Nanobody substitutions against a YdhG-like protein

The target is a YdhG-like domain-containing protein from Armatimonadota, possibly a single domain of it, with this sequence: MRAEPAKTVDEYISQIQSEESRKALESLRIIIRSEIPEAQEVISYGIPTFKFYGMLVSFAAFKNHCSLFPGHTVAEFEKQLSGYKTSKGTIQFLPEDPLPESLVRAIVRRRSQENRQAYEAKNVKISPVEGNPQ

The binder is a nanobody (VHH) that starts as: QVQLVETGGGSVQAGDSLTLSCAASERTDNIFSVGWYRQVPGKEREPVAALILIDGDTNYADSVEGRFTISRDNAKNTMYLRMSSLKPEDTAVYYCAAARPGGGIGEIKYWGQGTQVTVSS

Computed backbone of the complex, before any changes:
């Protein structure tokens, strides 16, 4: 029905027609927010995205499923994801069979560790007032 | 309104390579996926390749798997289709396309004008 893209995560979720999908995504949102309270919530590429020292995770609802987009970490959780359809950077799930909360938290935590480590590798101790030889 | 412009089409011999480009007229901030379709006269457009922008996942038609590569220049609103080992059956008008996310708000697609690729045996 609506042609206008959502500009906020609240707006995106409110536009989801399926009650089950809306509940599933709101649950993901709450879990991610509680795991990384400092993460910034935005719309990126038209879907809800959390950023923490870069892209953390994104999620979306589609006609017949929902998806979590945790990037390359999908491969690290292959065993725990055996009941779900996955690709290189995507985990698909049905709204009525959501990802377990502990698994979502573990994925998000791993993503945050990766992002922080990458940030630190680029930005380590660039400006100590005294100790940096010129 | 997003406008998509394809370039890079032309006539080549079987076995040659071509790279198609698709430039957007402005930023495509709410685009979820981009892709290439092709159409032989008298037939429906068929998907060739797709790229999901958020994670870079790609998908290819069986007929082009291993020969075609879709990619995107993150600095510009431009995507590419590198076509190698071209066959006469790849002859078609190639269209780039962009789509918004589906689900509760439906999918909206934008199309380019098309660029002809002709592969001679």
């Amino acid at each position: 029905m609506r042609a206008e893209p959502a500009k906020t995560v609240d707006e995106y979720i409110s536009q989801i027609q399926s009650e089950e999908s809306r509940k599933a995504l709101e649950s993901l949102r709450i879990i991610i927010r509680s795991e990384i309270p400092e993460a910034q919530e935005v719309i990126s590429y038209g879907i809800p995205t959390f950023k923490f020292y870069g892209m953390l995770v994104s999620f979306a609802a589609f006609k017949n499923h929902c998806s979590l987009f945790p990037g390359h970490t999908v491969a690290e959780f292959e065993k725990q994801l055996s009941g779900y359809k996955t690709s290189k950077g995507t985990i698909q799930f049905l709204p009525e069979d959501p990802l377990p909360e502990s698994l979502v938290r573990a994925i998000v935590r791993r993503r945050s560790q990766e992002n922080r480590q990458a940030y630190e590798a680029k930005n380590v101790k660039i400006s100590p007032v005294e100790g940096n030889p010129q | 309104q997003v406008q998509l412009v394809e370039t890079g089409g032309g006539s080549v011999q079987a076995g040659d390579s071509l790279t198609l480009s698709c430039a957007a007229s402005e930023r495509t901030d709410n685009i979820f996926s981009v892709g290439w379709y092709r159409q032989v006269p008298g037939k429906e457009r068929e998907p060739v390749a797709a790229l999901i922008l958020i994670d870079g996942d790609t998908n290819y038609a069986d007929s082009v798997e291993g020969r075609f590569t879709i990619s995107r220049d993150n600095a510009k609103n431009t995507m590419y289709l590198r076509m190698s080992s071209l066959k006469p059956e790849d002859t078609a008008v190639y269209y780039c396309a962009a789509a918004r996310p589906g689900g509760g708000i439906g999918e909206i697609k934008y199309w380019g004008q098309g660029t002809q690729v002709t592969v001679s045996s």

Numbering is sequential along each chain. The target site combines hydrophobic strand residues, including Ile47, Phe62 and Phe69, with loops carrying Pro5, Tyr45, Met55 and Ser87 to Thr90. All structures and binding effects here are computed, and none has been checked by experiment. Each candidate is compared with the reference, the best design so far.

1. What would you expect from F32Y+D57V+G106D? Probably stronger binding, so this becomes the reference. Binder residue 57 trades a hydrogen bond to target Ser87 for packing against Gly71, Lys88 and Gly89, a surface that may suit valine's uncharged side chain. Binder Tyr32 keeps target Phe62 and Phe69 but loses Ile47, and binder Asp106 reaches target Lys63. The pose also shifts, rearranging CDR2's hydrogen bonds, so no single substitution gets the credit.

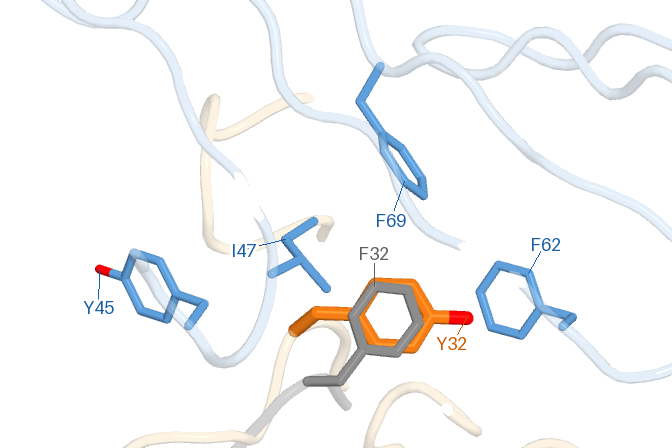
F32Y near target Tyr45, Ile47, Phe62 and Phe69, with the old side chain gray, the new one orange and target residues blue. Only one of the repeated predictions is pictured each time, with dashes for its possible hydrogen bonds; the discussion ignores those that don't recur across predictions.

2. Does R100K+I105R+D106Y improve, impair or maintain binding? It likely impairs it, and the reference stays. Binder residue 105 leaves the edge of target Phe62 and Lys63 to pack and hydrogen-bond with Met1. Binder Tyr106 still meets target Lys63, but without aspartate's complementary charge, a possible cost. Neither side chain at binder position 100 holds a lasting contact.

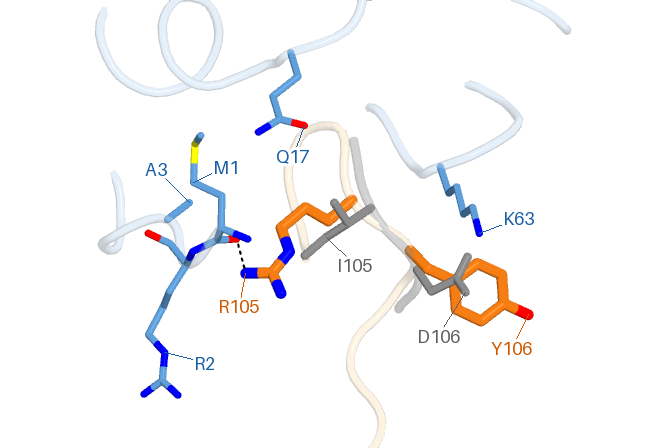
I105R+D106Y with target Met1, Arg2, Ala3, Gln17 and Lys63.

3. Is E107T a stronger binder, a weaker binder or no change? A much weaker binder, by prediction, and it is dropped. Binder Glu107 has no consistent partner on the target, yet with threonine the nanobody cannot be placed reliably. The contacts do not explain this.

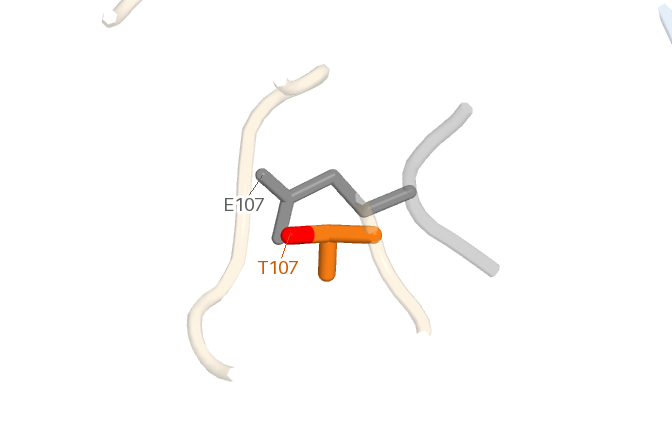
E107T laid onto the earlier design's pose, with no target residue close enough to draw.

4. What should happen with P101G? Expect stronger binding, and a new reference. Binder Pro101 rests against target Gly46 and Ile47, whereas glycine only grazes Ile47 and Phe62. Since direct contact shrinks, the benefit may come from freeing CDR3 of proline's rigid ring and giving it a backbone NH.

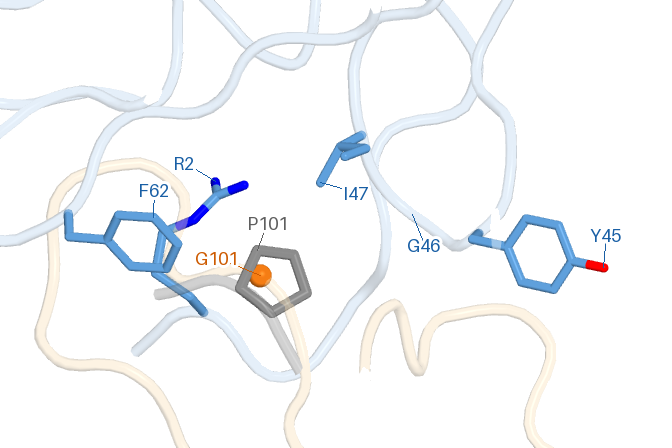
P101G with target Gly46, Ile47 and Phe62.

5. Would I31T+G104S+I105T help binding, harm it or maintain it? It likely maintains it, and the reference is unchanged. Binder residues 104 and 105 lose backbone hydrogen bonds to target Ala61 and Lys63, as binder Asp29 does to target Gly46. Binder Ser104 instead packs and hydrogen-bonds with target Gln17, which may compensate. Binder residue 31 skims target Tyr45 either way.

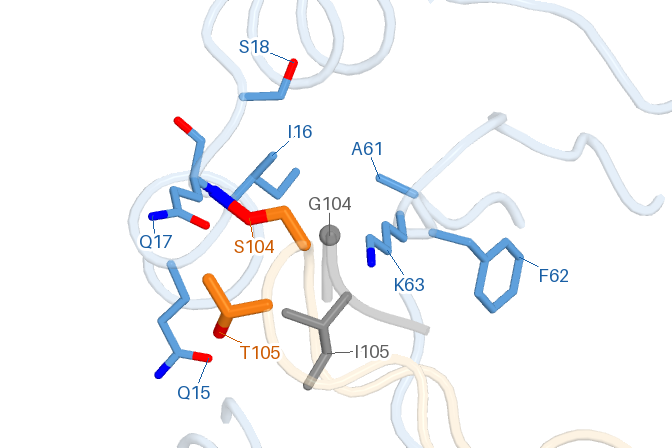
G104S+I105T with target Gln17, Ala61, Phe62 and Lys63.

6. Where does I31T+R100G+E107T+I108T belong: stronger, weaker or unchanged? It is predicted stronger, and all four carry forward. Binder residue 100 moves its light contact from target Arg2 to Phe62, while binder residue 107 loosens against Phe62. Binder Tyr32 regains target Ile47, and binder Gly101 hydrogen-bonds to target Tyr12, although CDR3 loses contacts with target Ala61 and Lys63. A more flexible loop may be settling differently. E107T, damaging alone earlier, is tolerated in this new context.

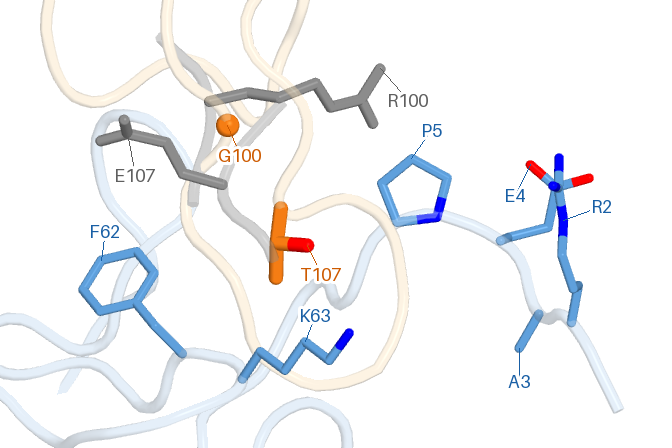
R100G+E107T with target Arg2, Pro5, Phe62 and Lys63.

7. What would you expect of I52L+G102Q+G104E? Expect roughly unchanged binding, so the reference holds. Binder Leu52 keeps isoleucine's contacts with target Phe69 and Gly89. Where the glycines made only light contact, binder Gln102 meets target Pro5, and binder Glu104 engages target Ile16, Gln17 and Ser18. Lost hydrogen bonds to target Tyr12 and Gly46 may offset these gains, while the bond to target Ala61 passes from binder Gly103 to Ile105.

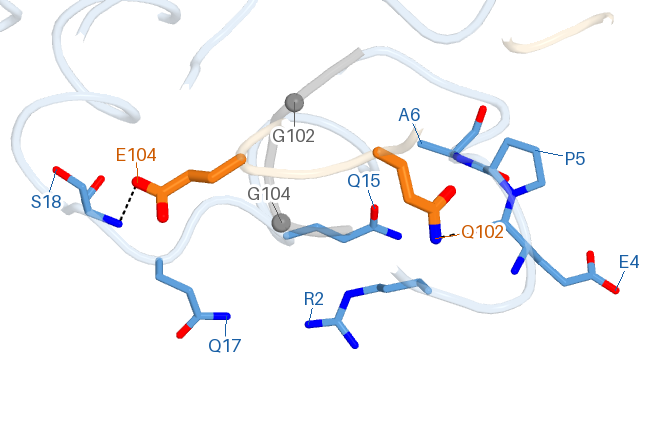
G102Q+G104E with target Pro5, Gln15, Gln17 and Ser18, the old binder laid onto the new pose.

8. Does T31W+G103M+I105P improve, impair or maintain binding? It likely impairs it severely and is discarded. No dependable bound arrangement emerges. In the reference, binder Gly103 hydrogen-bonds through its backbone to target Tyr12 and Ala61, and binder Ile105 lies against target Ala3 and Pro5. Methionine or proline could distort that loop, or tryptophan could crowd target Tyr45.

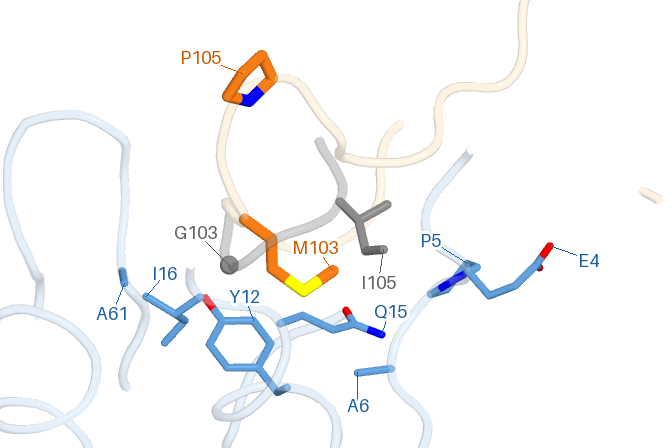
G103M+I105P with target Pro5, Tyr12, Ile16 and Ala61.

9. Is N30H+I54N+I105D stronger, weaker or no different? It is predicted far weaker, with no trustworthy placement, and is set aside. In the reference, binder Ile54 sits against target Tyr45, Thr49 and Met55, and binder Ile105 against target Ala3 and Pro5. Making both polar plausibly sacrifices hydrophobic packing, though replacing binder Asn30 beside target Tyr45 and Gly46 may also contribute.

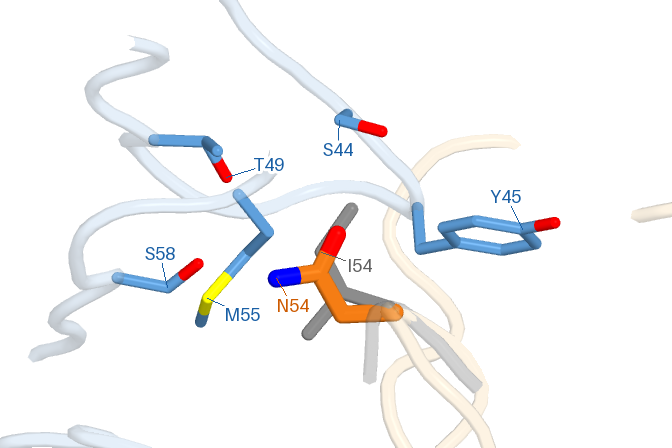
I54N laid onto the earlier design's pose, with target Tyr45, Thr49, Met55 and Ser58.

10. What happens if T31I+D55S+T58H is applied? Expect weaker binding, leaving the reference in place. Binder Asp55 contacts target Met55 and hydrogen-bonds to the target's Gly71 backbone, while the shorter serine hardly reaches either. That is a plausible cause, since binder residues 31 and 58 remain peripheral, but binder Tyr32 also loses target Ile47.

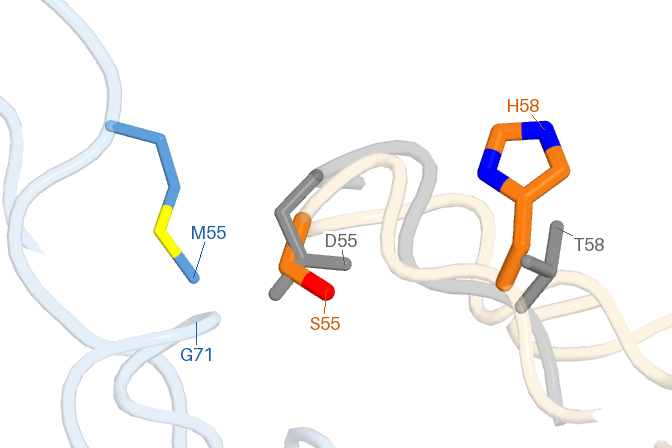
D55S+T58H with target Met55 and Gly71.

11. Will G103T raise, lower or preserve affinity? It likely lowers it, so glycine stays. Binder Thr103 leans on target Tyr12 but loses glycine's backbone hydrogen bonds to target Tyr12 and Ala61. The bond from binder Asp29 to target Gly46 also goes. A branched side chain may disfavor the backbone shape needed here.

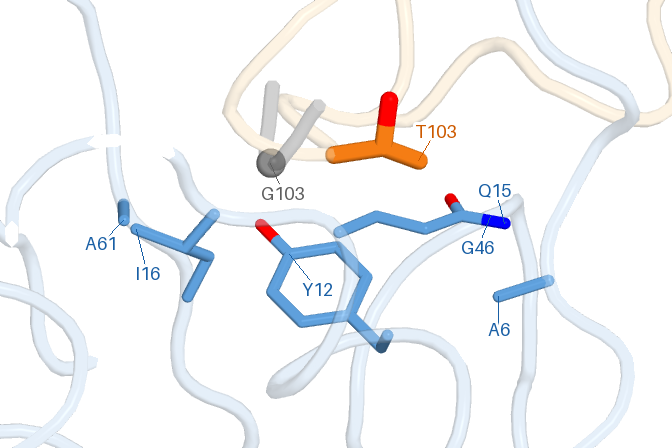
G103T with target Tyr12, Ile16, Gly46 and Ala61.

12. Which bin suits N59W+G100V+G102W: stronger, weaker or no change? Much weaker, as modeled, and it is not kept. Its position on the target is uncertain. Tryptophan removes the amide of binder Asn59, which hydrogen-bonds to the target's Lys88 backbone, and both CDR3 substitutions add bulk near target Phe62. Any of these could be responsible.

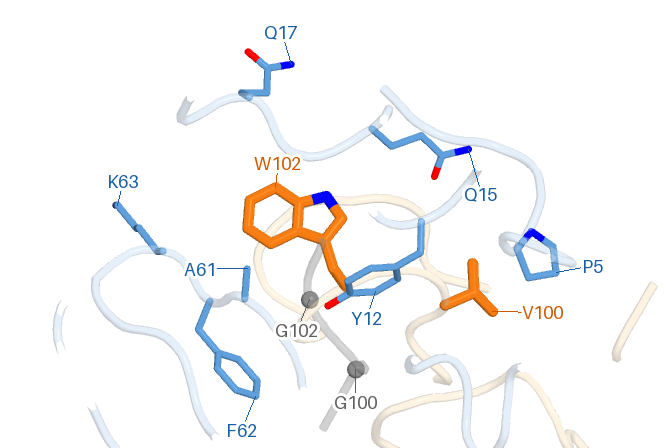
G100V+G102W with target Pro5, Tyr12, Ala61 and Phe62.

13. What would Y32K+V57I+N59I+G100Y do? Expect far weaker binding, without a credible complex, so the reference stands. Binder Tyr32 covers target Ile47, Phe62 and Phe69, an unfavorable patch for lysine's charge. The candidate also enlarges binder Val57 and removes binder Asn59's amide, both beside target Lys88, and adds a ring at binder position 100. Their effects cannot be separated.

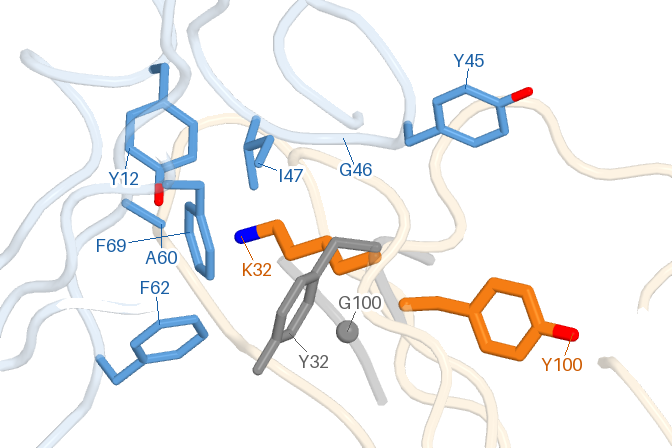
Y32K+G100Y laid onto the earlier design's pose, with target Ile47, Phe62 and Phe69.

14. Does G102F improve, impair or maintain binding? It likely impairs it greatly and is rejected. Binder Gly102 lies lightly against target Tyr12, Ala61 and Phe62. Phenylalanine instead meets target Pro5, and neighboring binder Gly103 loses its hydrogen bonds to target Tyr12 and Ala61. Glutamine is tolerated here in candidate 7, so the trouble may be a bulky ring displacing the loop without compensating bonds.

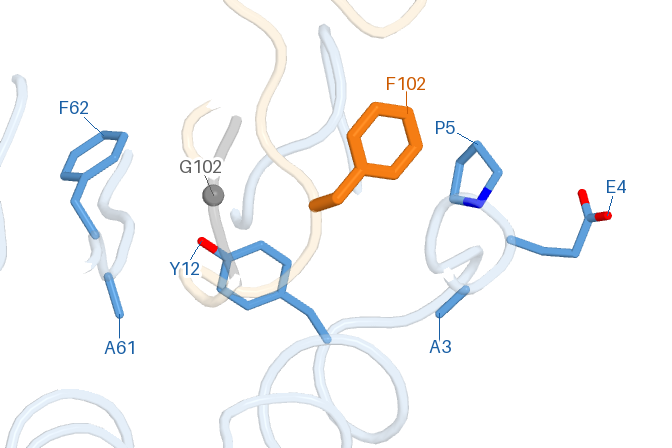
G102F with target Pro5, Tyr12, Ala61 and Phe62.

15. Is D29K+I52L+I105T a stronger binder, a weaker one or no change? It is predicted stronger and becomes the reference. Binder Lys29 keeps the backbone bond to target Gly46, binder Leu52 keeps target Phe69 and Gly89, and binder Thr105 loosens against target Ala3 and Pro5. Binder Ile54 gains target Ile47 and Phe69, which may help, but it does so in candidate 7 too, so the contacts give only a partial explanation.

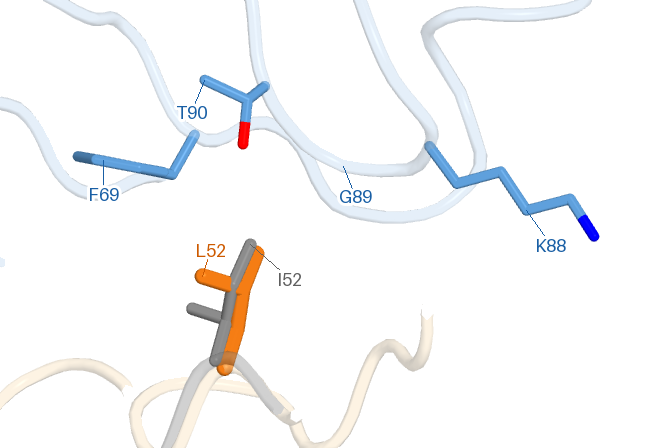
I52L with target Phe69, Lys88, Gly89 and Thr90.

16. What would you expect from G100I? Probably weaker binding, so glycine is retained. Binder Gly100 brushes target Phe62, while isoleucine finds no stable partner. Binder Gly101 and Gly103 lose their hydrogen bonds to target Tyr12, and the latter also loses target Ala61. Glycine here seems to let its neighbors line up with the target.

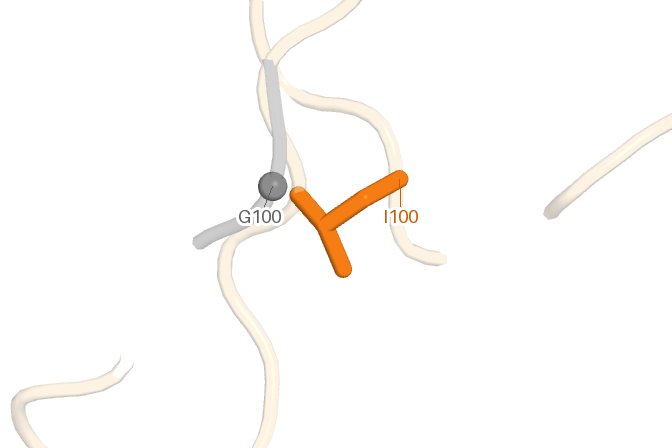
G100I, with no target residue close enough to draw.

The best design overall is candidate 15, which accumulates the substitutions of candidates 1, 4, 6 and 15. It has a confidently modeled interface and is predicted to bind far better than the start.

Its sequence is: QVQLVETGGGSVQAGDSLTLSCAASERTKNTYSVGWYRQVPGKEREPVAALLLIDGVTNYADSVEGRFTISRDNAKNTMYLRMSSLKPEDTAVYYCAAAGGGGGTDTTKYWGQGTQVTVSS

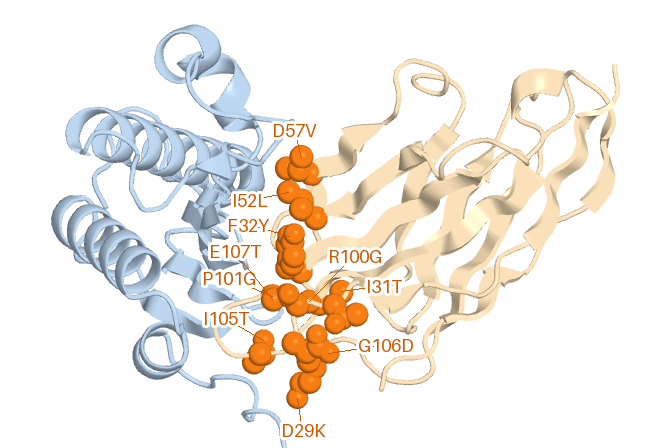
The final complex, with the target pale blue, the binder pale orange and side chains that differ from the start as orange spheres.

The predictions favor a hydrophobic center on the binder: an aromatic residue at 32 against target Ile47, Phe62 and Phe69, and aliphatic residues at 52 to 54 across target Tyr45, Ile47, Met55 and Phe69. Beside it, they favor binder Asp55 by target Met55, and binder Val57 and Asn59 by target Lys88, which also forms a salt bridge with binder framework Glu65. These preferences rest on modeled contacts and combined substitutions.

Single substitutions give firmer support for glycine at binder positions 100 to 103, where the CDR3 backbone hydrogen-bonds to target Tyr12 and Ala61. The predictions argue against branched or aromatic side chains in that stretch and proline at 101, and, less directly, against charge at binder position 32 or a polar residue at 54.